The target is a GntR family transcriptional regulator from Acidaminococcus.

Target sequence: MKNTKEYVDKSPLSEKVYQKLINKIVTGEIAPESRLREEHIANEYNVSATPVREAFKRLASDGFIEIIPYHGAIVRGIDEKEIEDVYHCRLALENLALEEAIPRLTQNDIKKFETLVKKTESLSDMFGVADTNKKFHELIYEAANNKTLTRLIESLNMVLLRDMKFSASDESRKREIINEHKDIITALKYKNIEEAKKAMRRHILNGKEYIEKRKG

Starting minibinder: MKKDKKLTLKELKKYAKKARKKAKKLLKEMKENGDEDDIVAISNLAFARYIESGAEQEYKEKKKKKKKK

Predicted starting complex, target first:
């Protein structure tokens, strides 16, 4: 065994750079079509160019930037076709999540869903509504107990986060979400997989439509 | 029909602060669990940062409109 000068170059710095950049990209702090330069990012974060280059490669692989040889990288936007494709894939994965979750749901799980709806009813802001909506979906993924599926769904959710738009308050949309969640809970309660899929499809597509109306 | 309630500057600052606290907690858990490269953990952190950024942007815009009075 040969060990005398072996380094395991594990740089958590590349992961930290990736995390900081993807957060800024999805929040819009770094806008689509913005130019990124390795040297500028390295200087800003007080790191060498190596972890930045590694983070850029990962961001490009995940579809968030495009590396332009000799010109750095450009932040990718998301166009209407890509949004459509992502929602199409998400719907299929959400259907699978329901198929796997429903046989495993307990009465205690149903009460957790009902508690989230009651919490949503008490909220006056869309920030809290967005949070309870995320938790609602997470309960389904937890019950499905399929880590690969959850990873796939969350990777799509990160892509869609770049496109997400909502106002700080919107009582009409909040009321729609509550009704959509109640329809899903009813289907889960009776273990009706086909009705759960219909209710989830309506919920996801209504969310897409809500976001689309806010772009115009 | 219930009228949409507009958030005050205090409420917006509170929600931004709450989202920031959640993001810090998530980041701490990711470091403790060794999940810093896990897409689910990264997605959860990104969502918290998105909420923080949205609340901060609303706060800044509302504050600017208040000063123009």

All structures and binding effects here are computational predictions, not experimental measurements.

## Positions 37 and 50

In what direction, if any, do the binder substitutions Asp37→Gly and Tyr50→Gln move predicted binding? Upward, and this candidate becomes the best design so far.

Asp37, in a loop, sits against the target's Glu15, another negative charge. Glycine removes that pairing and forms backbone hydrogen bonds with the target's Glu15 and Arg58. In helix 2, Gln50 gives up tyrosine's packing against the target's Thr27 and Met164, but hydrogen bonds to the backbone of Leu161 as well as Met164. Charge relief and new hydrogen bonds may both help, though neither substitution is tested alone.

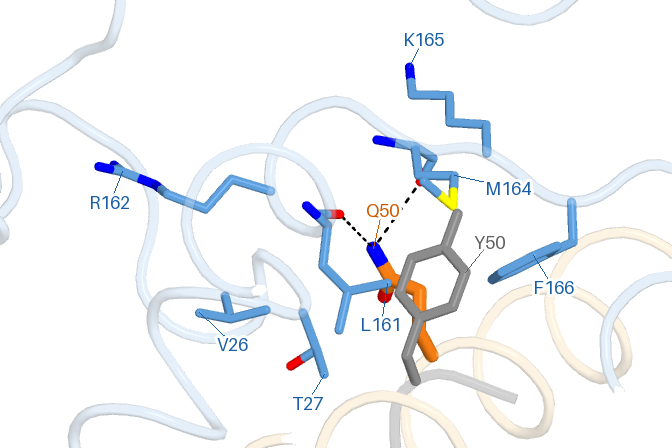
Tyr50→Gln near the target's Thr27, Leu161, Met164 and Phe166, with the old side chain gray, the new one orange and target residues blue. Each close-up shows one of several predicted models, with close polar atoms joined by dashes; the text goes by what most predictions agree on, which may be fewer bonds.

## Position 2

Is the Lys2→His candidate predicted to bind less or more avidly than the best design so far? About equally avidly, so lysine stays.

This loop lysine only grazes the target's Glu171, whereas histidine rests against both Glu171 and Arg175. Contact so near the binder's end may be too loose to matter.

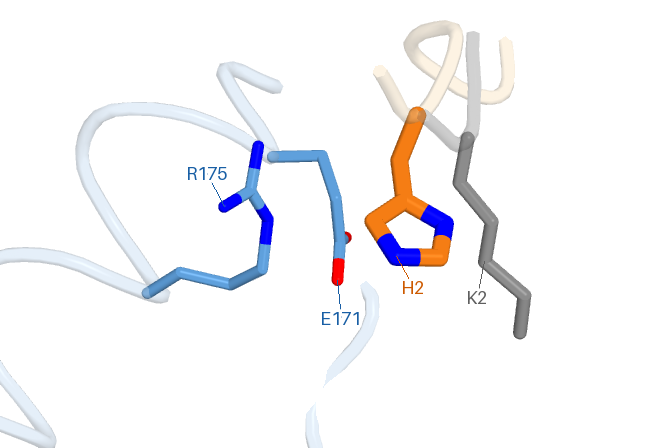
Lys2→His beside the target's Glu171 and Arg175.

## Positions 28 and 31

With Lys28→Asp and Lys31→Asn, does the modelled binder still hold on as well as before? Yes, about as well, and neither is kept.

Both lie in helix 1, where position 28 has no lasting target contact either way. Asn31 loses lysine's packing against the target's Asp9 and its backbone hydrogen bond with Lys10, but also escapes the like charge of Lys16. These effects may offset each other.

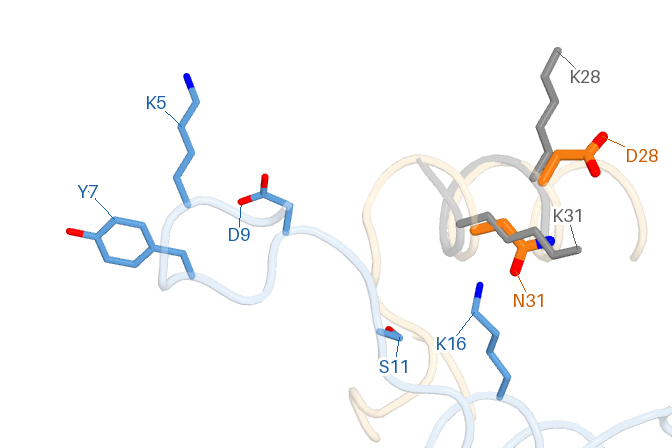
Lys31→Asn and Lys28→Asp, with the target's Asp9, Ser11 and Lys16.

## Position 50

Which way does Gln50→Met shift predicted binding? It stays roughly put, and glutamine remains.

Methionine cannot make glutamine's hydrogen bonds to the backbone of the target's Leu161 and Met164, but it nestles against both residues and Phe166. Hydrophobic contact seems able to stand in for polar bonding here.

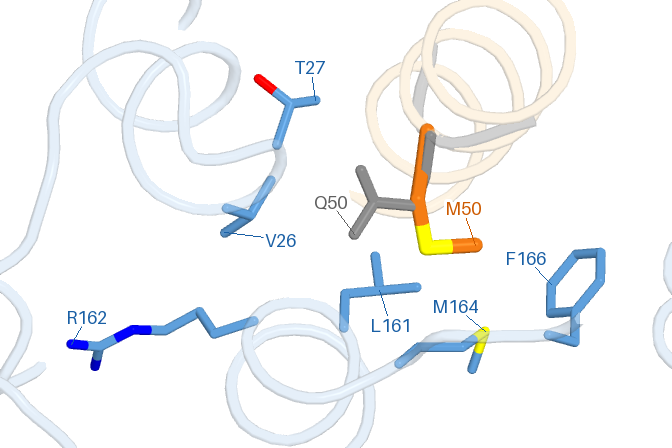
Gln50→Met among the target's Leu161, Met164 and Phe166.

## Positions 4 and 31

Is a candidate with Asp4→Tyr and Lys31→Ile expected to bind less or more avidly? Far less avidly, and both are dropped.

Loop residue Asp4 lies against the target's Asp170, despite their like charges, and hydrogen bonds to the backbone of Glu171. Tyrosine merely leans on Glu171. Ile31 loses all of lysine's contacts, but so does Asn31 at no evident cost. That casts suspicion on position 4 without isolating it.

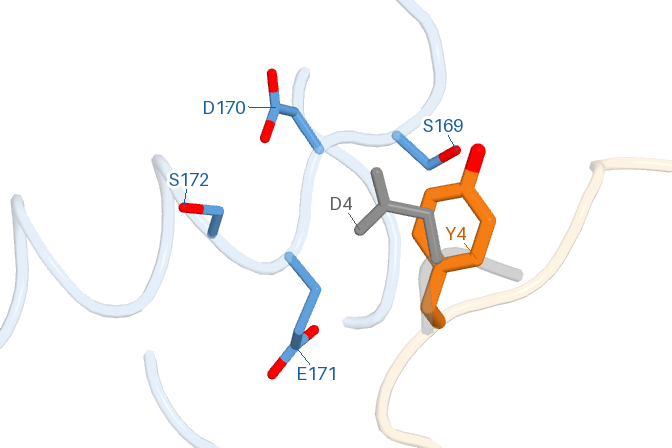
Asp4→Tyr beside the target's Ser169, Asp170 and Glu171.

## Position 58

Does the predicted hold on the target stay as strong with Glu58→Phe? Yes, much the same, so glutamate is retained.

Glu58, in helix 2, touches the target's Ser167 and Ala168 and hydrogen bonds to the latter's backbone. Phenylalanine trades that bond for contact with the target's Phe127, while the binder's Leu12 loses touch with the same ring. The exchange appears even.

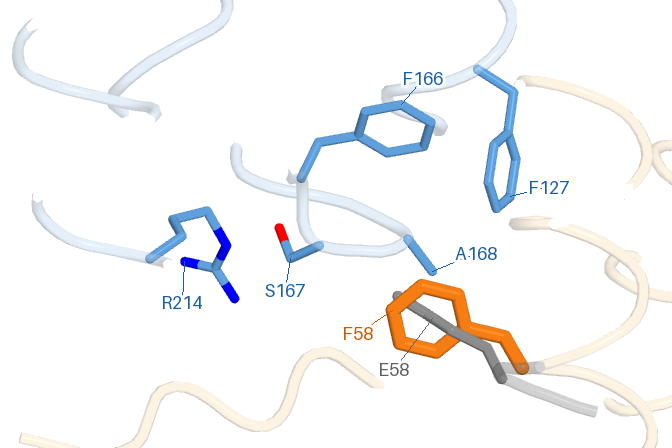
Glu58→Phe near the target's Phe127, Ser167 and Ala168.

## Position 7

Where does Leu7→Ile take predicted binding? Neither up nor down to speak of, and leucine stays.

From its loop, leucine reaches the target's Asp125, Phe127 and Ala168. Isoleucine, branching closer to the backbone, keeps only Ala168. The lost contacts apparently contribute little as leucine makes them.

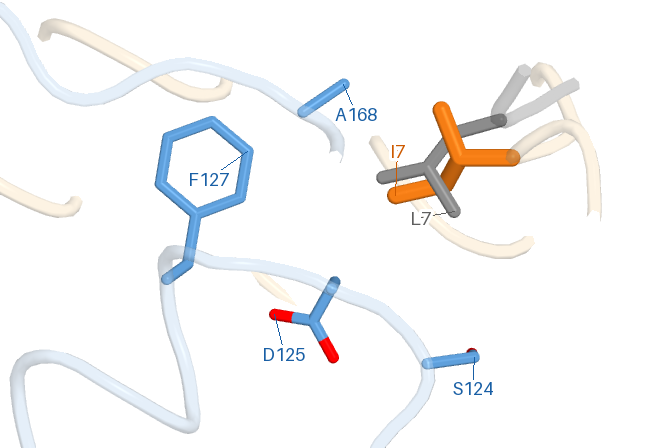
Leu7→Ile near the target's Asp125, Phe127 and Ala168.

## Position 54

Should the Gly54→Ile candidate bind less or more avidly, by prediction? More avidly, making it the best design so far.

With no side chain, Gly54 in helix 2 hardly reaches the target's Phe127. Isoleucine meets a hydrophobic patch formed by Phe127, Met164 and Phe166. Covering that patch probably explains the gain, and replacing glycine may also steady the helix. Nearby, the binder's Gln50 now packs against Met164 instead of hydrogen bonding to it.

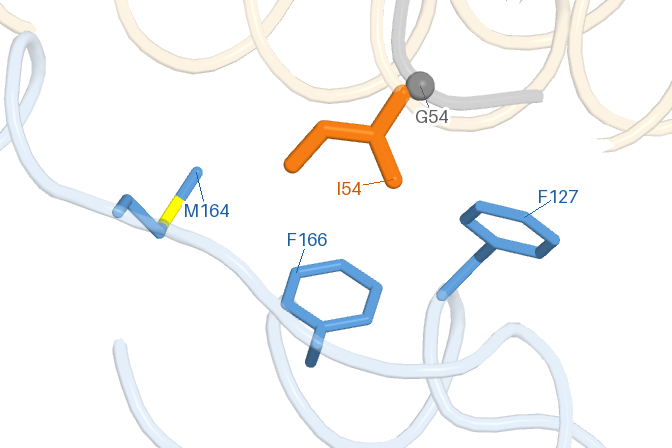
Gly54→Ile with the target's Phe127, Met164 and Phe166.

## Position 54 again

Is the binder expected to hold on as well after Ile54→Leu? Yes, about as well, and isoleucine carries forward.

Leucine loses the target's Phe127 but still covers Met164 and Phe166. Having hydrophobic bulk here seems to matter more than its exact branching.

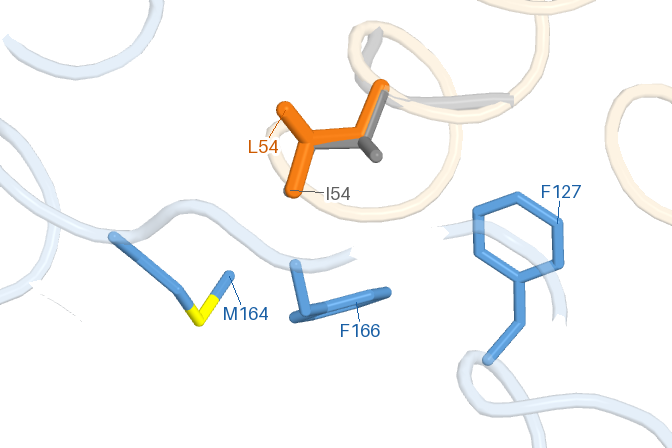
Ile54→Leu with the target's Phe127, Met164 and Phe166.

## Position 15

In what direction does Tyr15→Ile move computed binding? No clear direction, so tyrosine stays.

Tyr15, in helix 1, hydrogen bonds to the target's Asp125 and lies against it and Phe127. Isoleucine keeps only the Phe127 contact, which suggests the bond to Asp125 is dispensable.

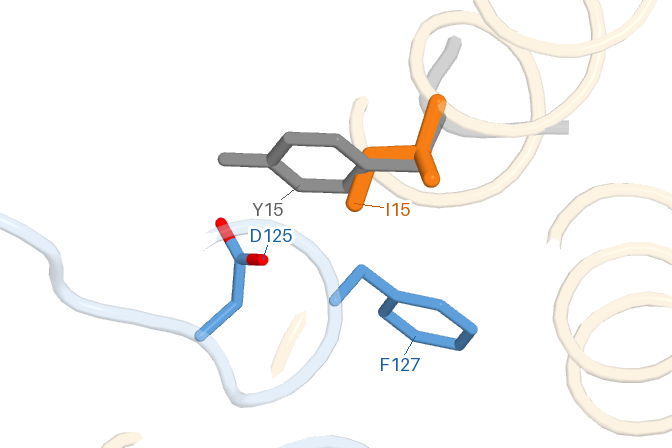
Tyr15→Ile beside the target's Asp125 and Phe127.

## Position 46

Does the Ala46→Ser candidate bind less or more avidly in the model? About equally avidly, and alanine is kept.

Ala46, in helix 2, touches the target's Met158 and already hydrogen bonds to Asn23 through its backbone. Serine also touches Met158 and bonds to Asn23 with its side chain, so it brings no new partner.

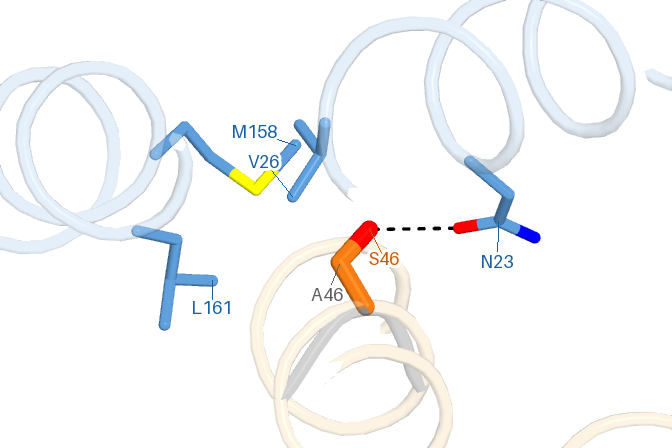
Ala46→Ser near the target's Asn23 and Met158.

## Position 58 again

Does the modelled binder hold on as well with Glu58→Ala? Yes, about as well, and glutamate remains.

Glutamate now rests only on the target's Ala168, and alanine makes no consistent contact at all. Since acidic, aromatic and small side chains all fare alike, this position probably carries little of the interface.

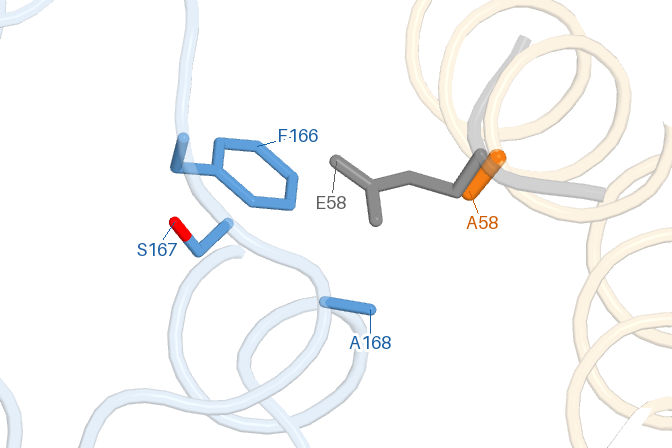
Glu58→Ala near the target's Ser167 and Ala168.

## Position 49

Which way does Arg49→His push predicted binding? It stays about level, so arginine is retained.

Arg49, in helix 2, lies against the target's Asn23, and histidine adds a hydrogen bond to that contact. The bond brings no evident gain, perhaps because it only replaces one with water.

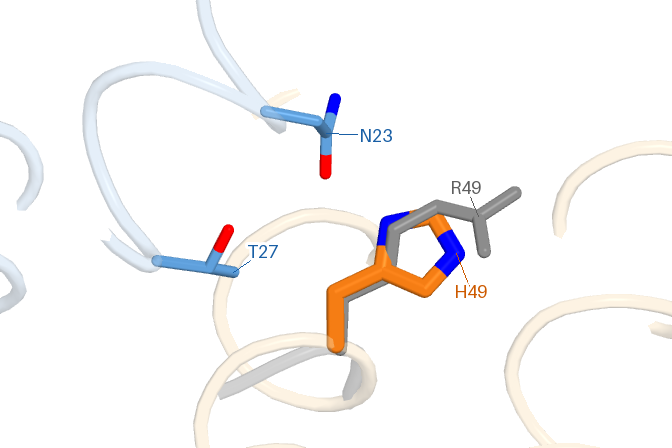
Arg49→His beside the target's Asn23 and Thr27.

## Position 7 again

Is the Leu7→Phe candidate predicted to bind less or more avidly? More avidly, and it becomes the best design so far.

Leucine at this stage touches the target's Phe127 and Ala168. Phenylalanine leaves Phe127 and spreads across Asp125, Ala168 and Ser169. The binder's Asp4 also gains contact with the target's Ser169, and its Glu58 with Ser167. A broad, flat ring may seat this loop against the target better than leucine or isoleucine can.

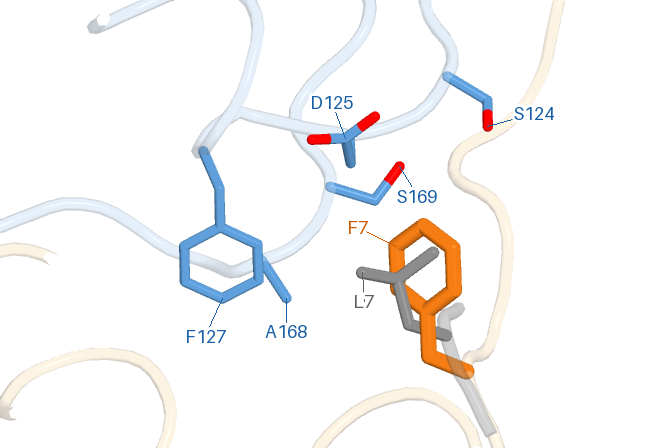
Leu7→Phe among the target's Asp125, Phe127, Ala168 and Ser169.

## Position 47

With Phe47→Lys, is the binder predicted to hold on as well as before? No, it holds on less well, and phenylalanine stays.

From helix 2, the ring contacts the target's Ala130, Asp131, Lys134, Leu161 and Met164. Lysine keeps only Lys134 and Leu161. It probably suffers both from filling the site less fully and from bringing a positive charge to a largely hydrophobic spot beside another lysine.

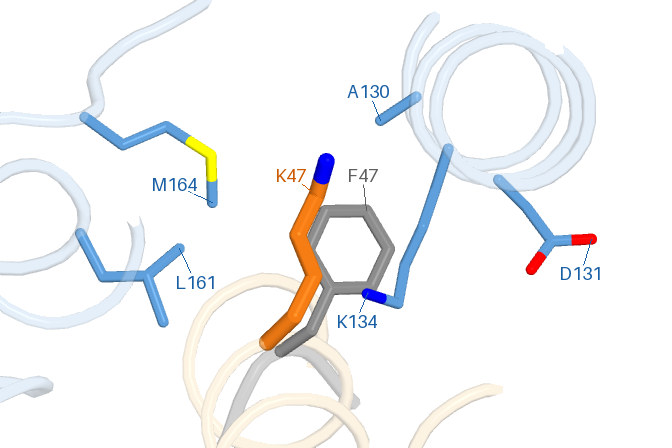
Phe47→Lys among the target's Ala130, Asp131, Lys134, Leu161 and Met164.

## Position 44

In what direction, if any, does Asn44→Asp move predicted binding? It hardly moves, so asparagine remains.

Asn44, in helix 2, hydrogen bonds to the target's Lys134. Aspartate turns this into a salt bridge but also sits near the target's negative Glu138. The attraction and repulsion plausibly cancel.

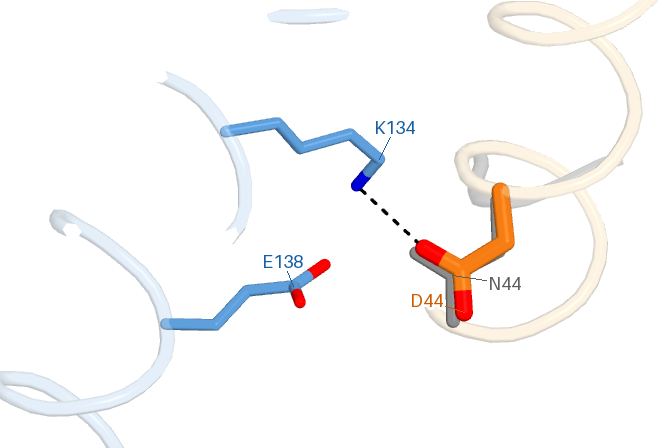
Asn44→Asp with the target's Lys134 and Glu138.

## Positions 7 and 38

Is a candidate with Phe7→Pro and Asp38→Glu expected to bind less or more avidly? Less avidly, and neither is adopted.

Proline keeps the target's Ala168 but loses Asp125 and Ser169, and it restricts the loop's backbone. In the loop before helix 2, Asp38 forms a salt bridge with the target's Arg151, which the longer glutamate only brushes despite having the same charge. Either loss could account for the decline.

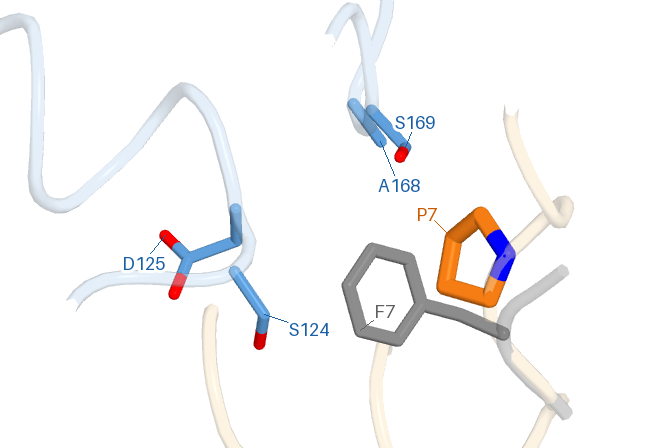
Phe7→Pro near the target's Asp125, Ala168 and Ser169.

## Positions 36 and 39

Does the modelled binder hold on as well with Glu36→Asp and Ile39→Met? Yes, about as well, and neither is carried forward.

In the loop, Asp36 swaps glutamate's salt bridge with the target's Lys16 for hydrogen bonds to Ser11, and comes near the like-charged Asp9. In helix 2, Met39 keeps isoleucine's contacts with the target's Arg151 and Ser155 and adds Glu154, while the binder's Val40 loses Arg151 and Glu154. Contacts seem to be redistributed with no net benefit.

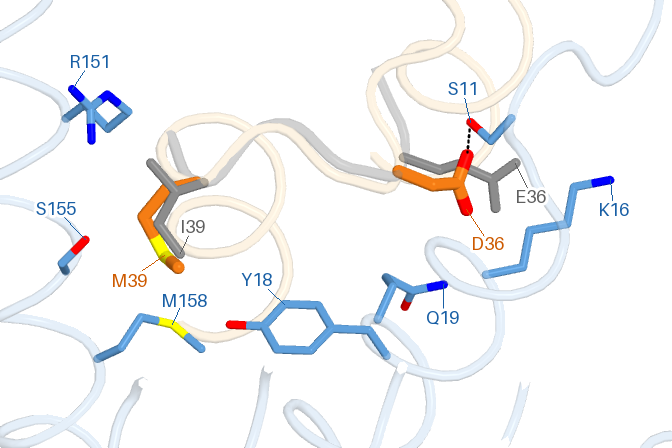
Glu36→Asp and Ile39→Met, with the target's Ser11, Lys16, Arg151 and Ser155.

## The resulting design

Which design is best overall? The one carrying Leu7→Phe, Asp37→Gly, Tyr50→Gln and Gly54→Ile. It is predicted to bind far better than the starting design, with a confidently modelled interface.

Final sequence: MKKDKKFTLKELKKYAKKARKKAKKLLKEMKENGDEGDIVAISNLAFARQIESIAEQEYKEKKKKKKKK

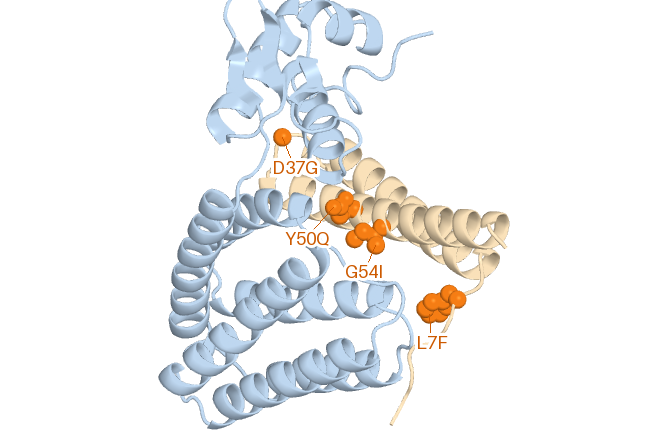
The whole final complex, with the target pale blue, the binder pale orange and side chains that differ from the start as orange spheres.

## What this target wants

What do the predictions favor in a binder? Chiefly, hydrophobic bulk on helix 2 facing the target's Phe127, Leu161, Met164 and Phe166. That means phenylalanine at binder position 47 and isoleucine or leucine at 54, with glutamine or methionine at 50. In the opening loop, they favor phenylalanine at 7, lying across the target's Asp125, Ala168 and Ser169.

The evidence for other loop positions comes from paired substitutions and is less certain. It favors Gly37 near the target's Glu15 and Arg58, Asp38 bridging to Arg151, and Asp4 bonding to the backbone of Glu171. The binder's Val40, Ile42, Ser43 and Ile51 also line the interface but are untested.

The predictions argue against lysine at 47 and an empty site at 54 and, more tentatively, against an acid at 37, tyrosine at 4, proline at 7 and glutamate at 38. Binder positions 2, 15, 44, 46, 49 and 58 tolerate the substitutions tried, and an added hydrogen bond or salt bridge there brings no predicted gain on its own.